Reading a nanobody interface with ribose 5-phosphate isomerase

The target is ribose 5-phosphate isomerase from Clostridium, possibly a single domain of it: MYNSNKYENIISAICKVKGITKEELYKILKDKDCKYLMFLLLNKNKCLNIDFINRDFSINSKRIVNNNIRKAQEKLLINKEFREIYFGLQDELDKRCDI

The starting binder is a nanobody: QVQLVESGGGLVQAGGSLRLSCAASGRGFRLLNMGWFRQAPGKERDIVAAIFWPDGKTYYADSVKGRFTISRDNAKNTVYLQMNSLKPEDTAVYYCNALYENLETGLFSMSWGQGTQVTVSS

Folding the sequences together gives this model.
Amino acid sequence: MYNSNKYENIISAICKVKGITKEELYKILKDKDCKYLMFLLLNKNKCLNIDFINRDFSINSKRIVNNNIRKAQEKLLINKEFREIYFGLQDELDKRCDI
Amino acid sequence: QVQLVESGGGLVQAGGSLRLSCAASGRGFRLLNMGWFRQAPGKERDIVAAIFWPDGKTYYADSVKGRFTISRDNAKNTVYLQMNSLKPEDTAVYYCNALYENLETGLFSMSWGQGTQVTVSS
Repeated sequence: MYNSNKYENIISAICKVKGITKEELYKILKDKDCKYLMFLLLNKNKCLNIDFINRDFSINSKRIVNNNIRKAQEKLLINKEFREIYFGLQDELDKRCDI
Repeated sequence: QVQLVESGGGLVQAGGSLRLSCAASGRGFRLLNMGWFRQAPGKERDIVAAIFWPDGKTYYADSVKGRFTISRDNAKNTVYLQMNSLKPEDTAVYYCNALYENLETGLFSMSWGQGTQVTVSS
């Protein structure tokens, strides 16, 4: 159902763009933008697996995940820098995926 | 692709009102958010107002709060910007923007309208 390699590739891509390590990303409260990017990308690539999210970020509530996705979608429209980063990542990941 | 068609711009005296419309059209998409941006000469394009799906939550830039109102007609995939108490500082090209999901690819995309000129004379 969920592709663990695709999950890890998305995590790595976010870290590269933000200039942070995976350990820094796992401290999810440190950078809201990384969290928003993560949830948006995982959701659109059908990699949003609650077991992986709980393992890596200690989040086990679908309601919390859905609320973060909603807030991230709002930020896409409002914030130019966040929007440019997201669409850059989406384009890069889409080019790597066999479609 | 989603196509956006704006209308309603024009020349108006300070203190006047205008209503902008933007209709989204196309096939195979799901609208997520729509908004209005504006660009004055020599300046960057800045957000003015936005409306979010599904709950209709709104956002306004501080410079337009209390004067502008964004609304949406979901049946027509159309948003409106009611601009009251217009000031010369509101003079700009106004652009409609939509964030949507392409139902064939599952990817998010954005579309921009062609822009409509609003000119407020003092």

The site is mostly helical. It combines the target's hydrophobic Leu76, Leu77, Ile78, Tyr86 and Phe87 with polar and charged residues such as Lys44, Gln73, Glu74, Gln90 and Asp94. The binder meets it with all three CDR loops and some framework, numbered sequentially rather than by an antibody scheme.

All structures and binding effects here are computed, not measured. Each candidate alters the baseline, the best design so far. Substituted residues always belong to the binder, and the residues they touch to the target.

We begin with tyrosine 59 to valine, in CDR2, where the ring rests against target Ile78. The prediction is that the binder probably holds less tightly. No reliable pose emerges, but valine may be too short to cover Ile78.

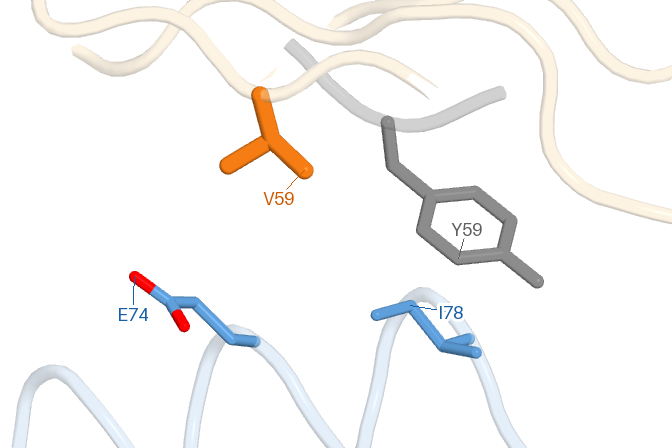
Tyrosine 59 to valine near target Glu74 and Ile78, with the old side chain gray, the new one orange and target residues blue. Dashes in these pictures mark polar contacts in a single prediction; only those that persist from model to model count as bonds in the text.

Next is phenylalanine 108 to leucine, in CDR3. The ring contacts target Lys44, Gln73, Leu76, Tyr86 and Phe87, and its backbone hydrogen-bonds to Gln90. Computed scoring places this candidate about level with the baseline, which stays. Leucine gives up Gln73 and Leu76 but keeps the rest, suggesting that a ring is dispensable here.

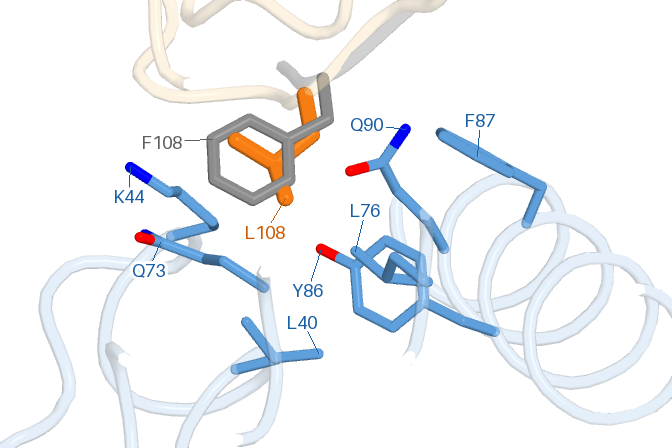
Phenylalanine 108 to leucine among target Lys44, Gln73, Leu76, Tyr86 and Phe87.

Leucine 99 to lysine replaces a CDR3 side chain lying against target Leu76. According to the structural model, binding decreases sharply. There is no dependable pose, though burying a charge against a hydrophobic residue is a plausible cost.

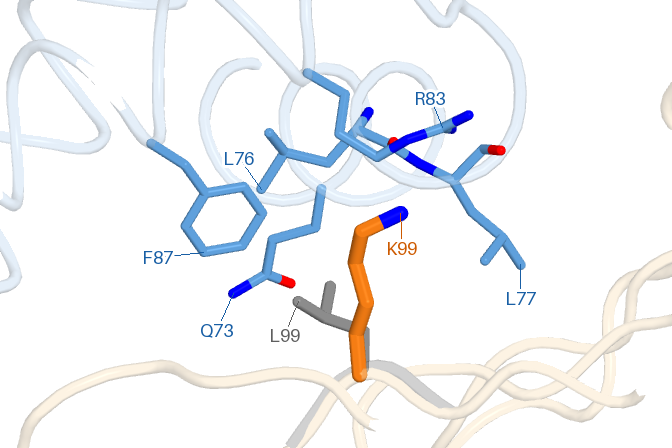
Leucine 99 to lysine, overlaid on the baseline pose, near target Leu76 and Leu77.

Leucine 107 to lysine changes a CDR3 residue touching target Gln90 and Asp94. It would seem that predicted affinity remains about where it was, so the baseline stands. Lysine forms a salt bridge with Asp94, but binder Phe108 loses its backbone bond to Gln90, and the effects may cancel.

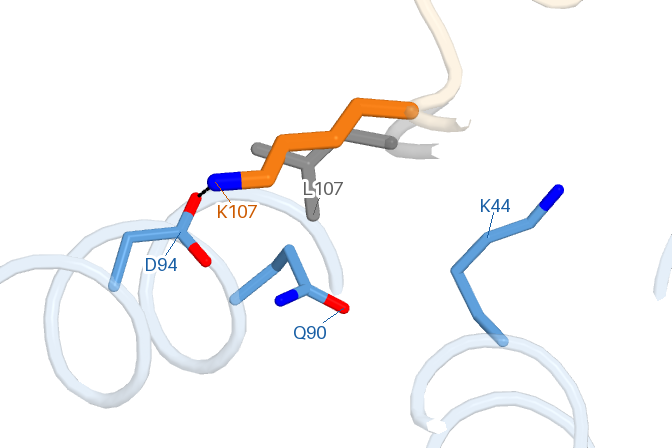
Leucine 107 to lysine beside target Lys44, Gln90 and Asp94.

Now combine asparagine 33 to tyrosine, alanine 50 to leucine, phenylalanine 52 to lysine and phenylalanine 108 to methionine. The first three all touch target Leu77. Asn33, in CDR1, also hydrogen-bonds to the Gln73 backbone, Phe52 reaches Glu74 and Ile78, and Phe108 sits by Tyr86. Modelled binding is probably much weaker. No convincing pose results; added bulk and charge around Leu77 are suspects, but no single substitution can be blamed.

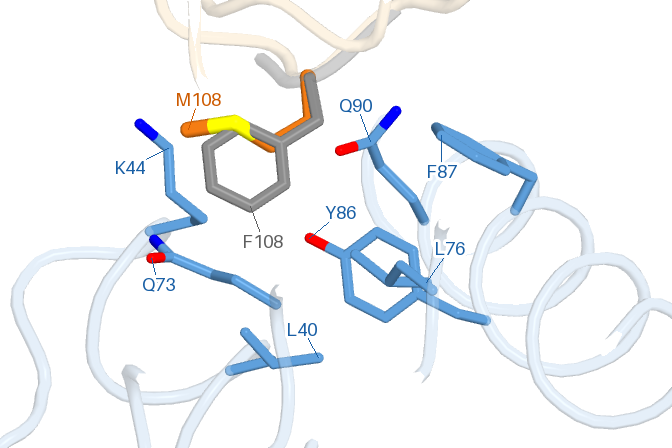
Phenylalanine 108 to methionine, overlaid on the baseline pose, near target Leu76, Tyr86 and Phe87.

Tyrosine 59 to isoleucine revisits the contact with target Ile78. Scoring puts predicted binding below the baseline, and the pose is uncertain. With valine faring similarly, hydrophobicity alone seems insufficient, and tyrosine's reach or flat face may matter.

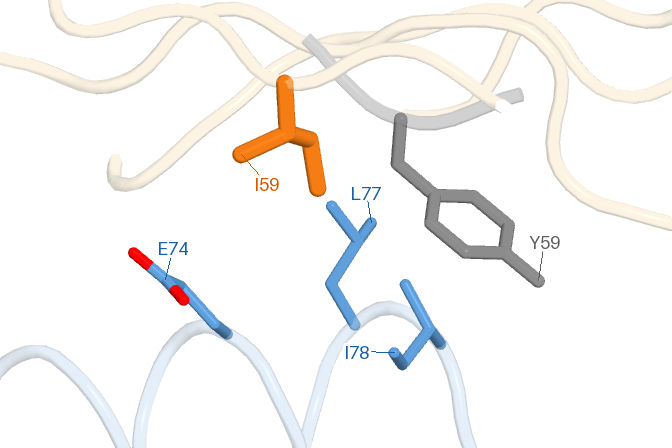
Tyrosine 59 to isoleucine near target Glu74, Leu77 and Ile78.

Consider lysine 57 to arginine, glycine 106 to arginine, leucine 107 to asparagine and phenylalanine 108 to tyrosine. Lys57, in CDR2, pairs with target Glu74, the Gly106 backbone bonds to Lys44, Leu107 touches Gln90 and Asp94, and Phe108 lies against Leu76, Tyr86 and Phe87. In the structural model binding increases, and this becomes the baseline.

Arg57 keeps the salt bridge, Asn107 hydrogen-bonds to target Lys44 and Asp94, and Tyr108 bonds to Gln73. These new bonds may outweigh the like charges now facing each other, Arg57 near target Arg70 and Lys71, and Arg106 near Lys46. The credit belongs to the group.

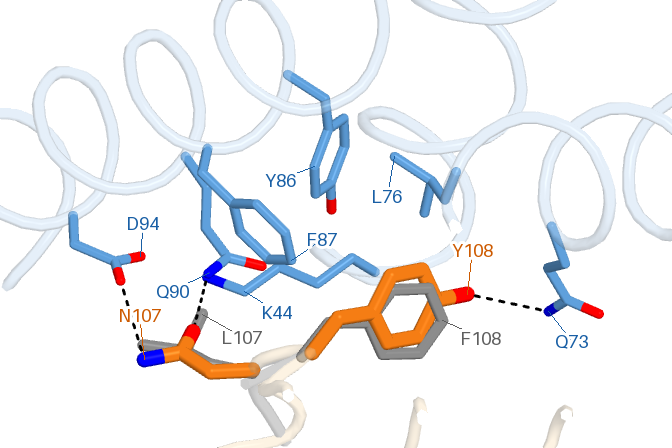
Phenylalanine 108 to tyrosine and leucine 107 to asparagine, with target Lys44, Gln73, Tyr86 and Asp94.

Asparagine 97 to glycine removes a CDR3 side chain that only grazes target Leu77. Predicted affinity would seem to be higher, and the glycine is carried forward. Its own contact stays marginal, but binder Phe37 now meets Leu77 and Leu99 meets Gln73, while Tyr108 leaves Phe87. The freed space perhaps lets neighbours settle closer.

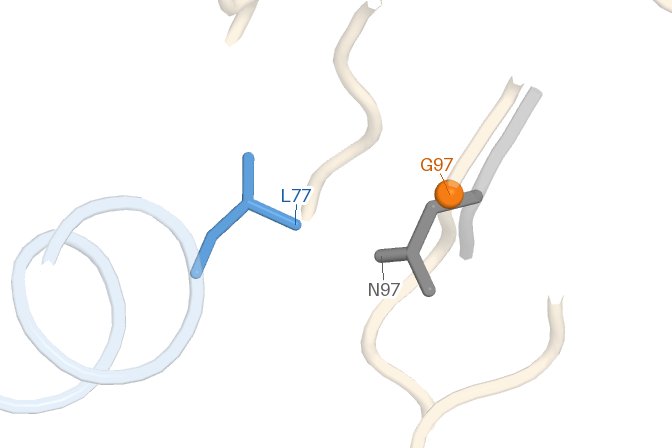
Asparagine 97 to glycine near target Leu77.

Serine 109 to threonine alters a CDR3 residue that brushes target Phe87. The binder probably holds about as tightly in the prediction, so serine stays. Threonine is equally peripheral, which may explain the indifference, although binder Arg106 gains contact with target Lys46.

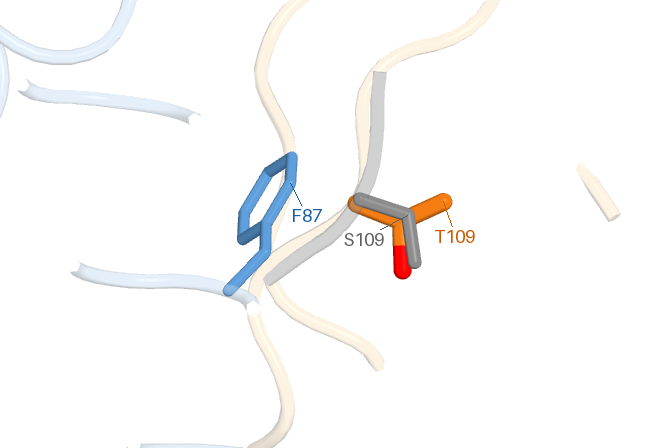
Serine 109 to threonine near target Phe87.

Tyrosine 108 to leucine replaces a ring that contacts target Leu40, Gln73, Leu76 and Tyr86 and hydrogen-bonds to Gln73. Computed scoring places it above the baseline, which it replaces. Leucine keeps only Tyr86 and the backbone bond to Gln90, so its own contacts do not explain the gain. Binder Arg106 no longer sits close to target Lys46, which may relieve repulsion. Leucine was neutral against phenylalanine earlier, so its value likely depends on what it replaces and on the surrounding loop.

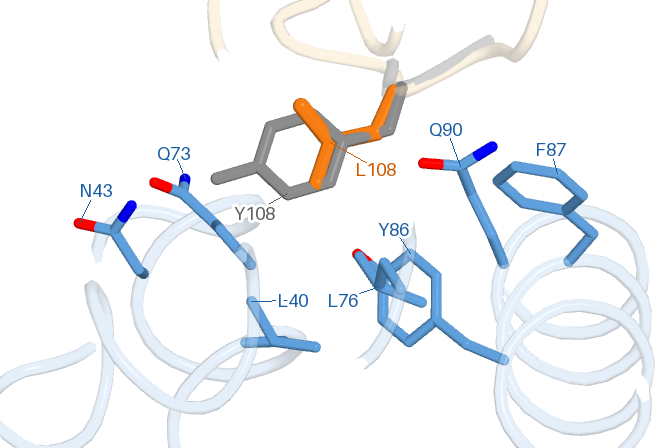
Tyrosine 108 to leucine among target Leu40, Gln73, Leu76, Tyr86 and Gln90.

Take methionine 34 to aspartate, glycine 35 to phenylalanine, phenylalanine 52 to arginine and arginine 106 to lysine. The first two, in CDR1, skim target Leu77, and Phe52 covers Glu74 and Ile78. Arg106 by now lies along Lys44 and bonds to the side chain and backbone of Asn43. The structural model predicts a large decrease in binding. The binder docks differently: Phe35 meets target Gln73 and Leu77, the Lys106 backbone bonds to Asn66, and Asp34 and Arg52 find no stable partner. The new ring or charges may be incompatible with the old fit.

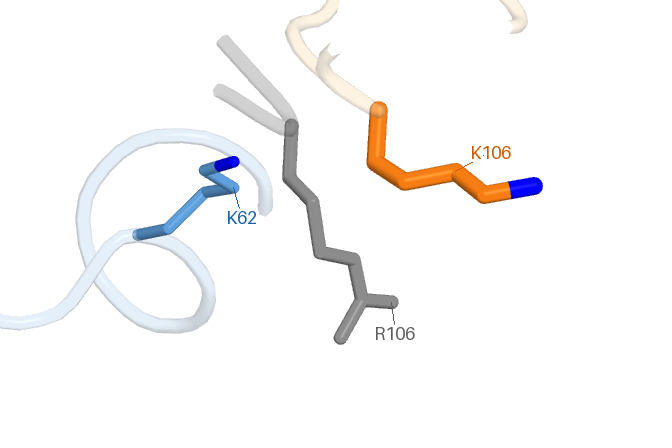
Arginine 106 to lysine near target Lys62, with the baseline binder overlaid on the candidate's pose.

Another candidate joins glycine 97 to asparagine, arginine 106 to glycine, asparagine 107 to leucine and leucine 108 to tryptophan. The old residues respectively graze target Leu77, bond to Asn43, bond to Lys44 and Asp94, and touch Tyr86. Computed affinity appears far lower. Tryptophan reaches Leu40, Lys44 and Leu76 as well as Tyr86, but the hydrogen bonds from 106 and 107 vanish, as does that from binder Asn33. Extra packing apparently cannot compensate.

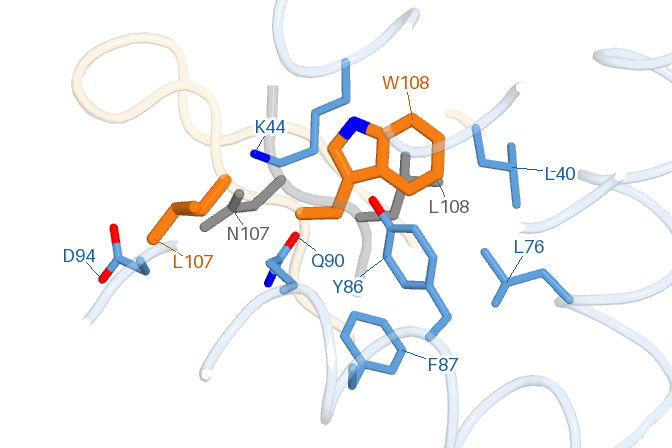
Leucine 108 to tryptophan and asparagine 107 to leucine, with target Lys44, Leu76, Tyr86 and Asp94.

Next come asparagine 33 to phenylalanine, leucine 99 to isoleucine, asparagine 107 to serine and leucine 108 to arginine. The asparagines bond to target Gln73, Lys44 and Asp94, while the leucines touch Gln73, Leu76 and Tyr86. Predicted binding is probably far weaker. Without a trustworthy pose, we can only suspect lost hydrogen bonds and a charge among hydrophobic residues.

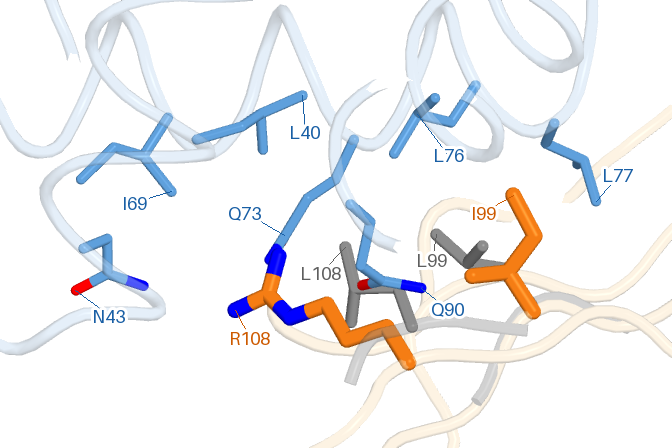
Leucine 108 to arginine and leucine 99 to isoleucine, overlaid on the baseline pose, near target Leu40, Gln73 and Leu76.

Now take asparagine 33 to tyrosine, glycine 35 to tyrosine, arginine 57 to glutamine and methionine 110 to tyrosine. Asn33 and Gly35 border target Leu77, Arg57 pairs with Glu74, and Met110, in CDR3, lies against Leu77, Arg83 and Phe87. Scoring puts modelled binding far below the baseline. The pose is unresolved, but the rings could crowd Leu77, and glutamine cannot form a salt bridge.

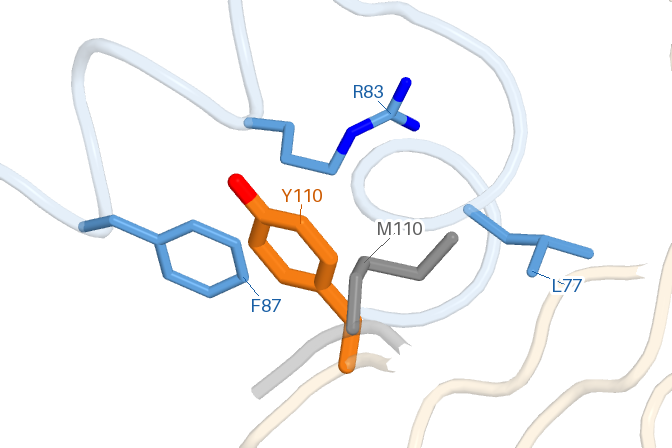
Methionine 110 to tyrosine, overlaid on the baseline pose, near target Leu77, Arg83 and Phe87.

Asparagine 33 to tyrosine also appears with arginine 106 to glycine, asparagine 107 to isoleucine and leucine 108 to valine. The first three hydrogen-bond to target Gln73, Asn43, Lys44 and Asp94, and Leu108 touches Tyr86. According to the model, binding drops steeply. No firm pose is found, and removing so many polar links together is a plausible cause.

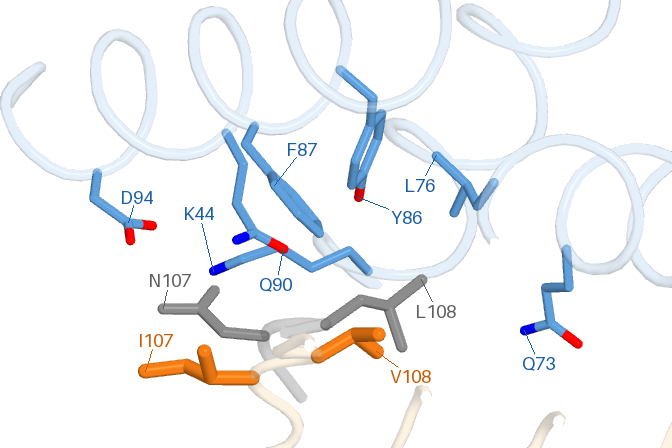
Leucine 108 to valine and asparagine 107 to isoleucine, overlaid on the baseline pose, near target Lys44, Tyr86 and Asp94.

Consider asparagine 33 to phenylalanine, aspartate 55 to glycine, arginine 106 to glycine and serine 109 to lysine. Asn33 bonds to target Gln73 and Arg106 to Asn43, Ser109 skims Phe87, and Asp55, in CDR2, has no lasting contact. Predicted affinity would seem much lower. Phe33 still touches Leu77, but the bonds to Gln73 and Asn43 are gone, and binder Phe52 leaves Ile78. Positions 55 and 109 remain peripheral, so suspicion falls on 33 and 106.

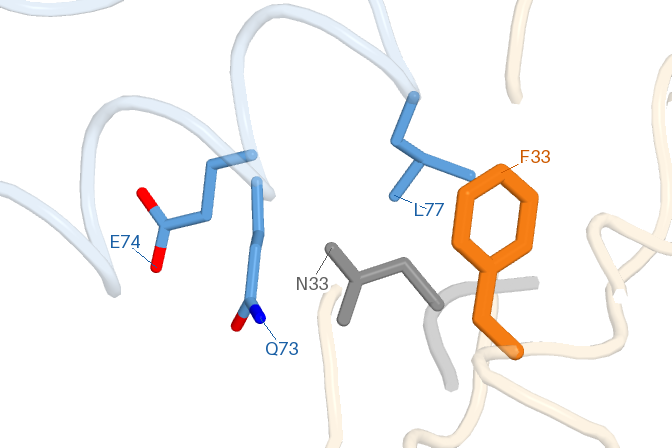
Asparagine 33 to phenylalanine beside target Gln73, Glu74 and Leu77.

Another set is phenylalanine 52 to arginine, arginine 57 to tyrosine, alanine 98 to isoleucine and leucine 108 to methionine. Phe52 covers target Glu74 and Ile78, Arg57 pairs with Glu74, Ala98 in CDR3 grazes Leu77, and Leu108 touches Tyr86. The modelled binder probably holds less tightly. Methionine adds Leu40 and Leu76 and Ile98 stays marginal, but Arg52 sits against the like-charged target Arg70, Tyr57 loses the salt bridge and binder Asn33 loses its hydrogen bond. These costs likely outweigh the added packing.

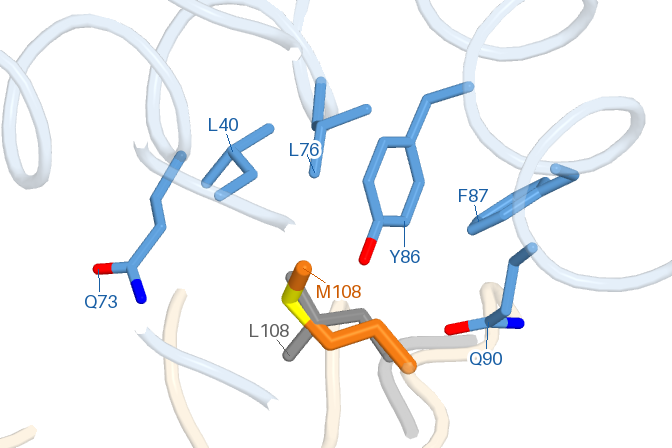
Leucine 108 to methionine among target Leu40, Leu76, Tyr86 and Phe87.

Asparagine 107 to leucine, on its own, replaces the amide that bonds to target Lys44 and Asp94 and touches Gln90. Computed scoring places it far below the baseline. Leucine keeps only Gln90, and binder Arg106 loses its bond to the Asn43 backbone. New packing of binder Leu108 on Phe87 and Trp112 on Arg83 evidently does not compensate, suggesting that asparagine's hydrogen bonds anchor this loop.

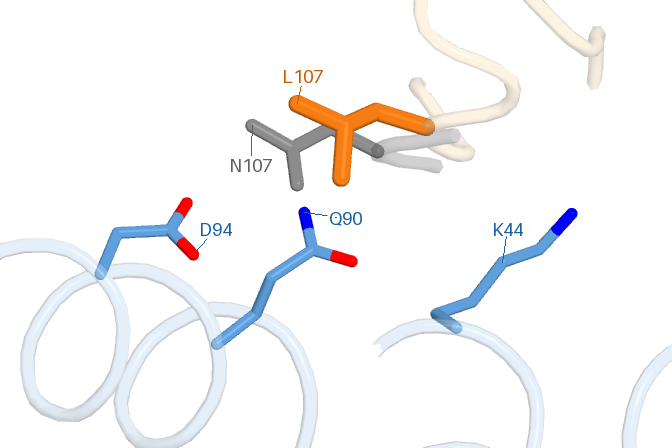
Asparagine 107 to leucine beside target Lys44, Gln90 and Asp94.

The best design overall carries Arg57, Gly97, Arg106, Asn107 and Leu108. It is predicted to bind far better than the start, with a confidently modelled interface. Its sequence is: QVQLVESGGGLVQAGGSLRLSCAASGRGFRLLNMGWFRQAPGKERDIVAAIFWPDGRTYYADSVKGRFTISRDNAKNTVYLQMNSLKPEDTAVYYCGALYENLETRNLSMSWGQGTQVTVSS

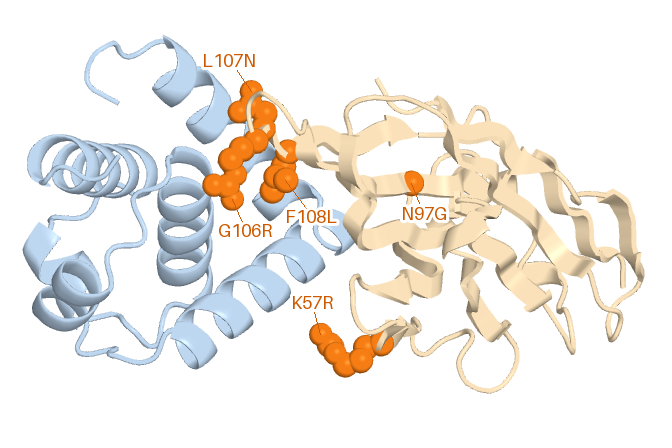
The final complex, with the target pale blue, the binder pale orange and side chains that differ from the start as orange spheres.

The predictions favor a binder that covers the target's hydrophobic centre and hydrogen-bonds around it. Single substitutions support tyrosine at 59 against target Ile78, leucine at 99 against Leu76, glycine at 97 near Leu77, and asparagine at 107 between Lys44 and Asp94. At 108, leucine against Tyr86 suffices, with its backbone bonded to Gln90.

Less directly, they favor binder Asn33 bonding to the target's Gln73 backbone, a positive residue at 57 for Glu74, Arg106 for Asn43, and hydrophobic Phe37, Phe52 and Met110 around Leu77 and Ile78. They disfavor valine or isoleucine at 59, lysine at 99 and, in the final loop, leucine at 107. Rings at 33 or 35 and positive charge at 52 also look best avoided, although these were only tried alongside other substitutions.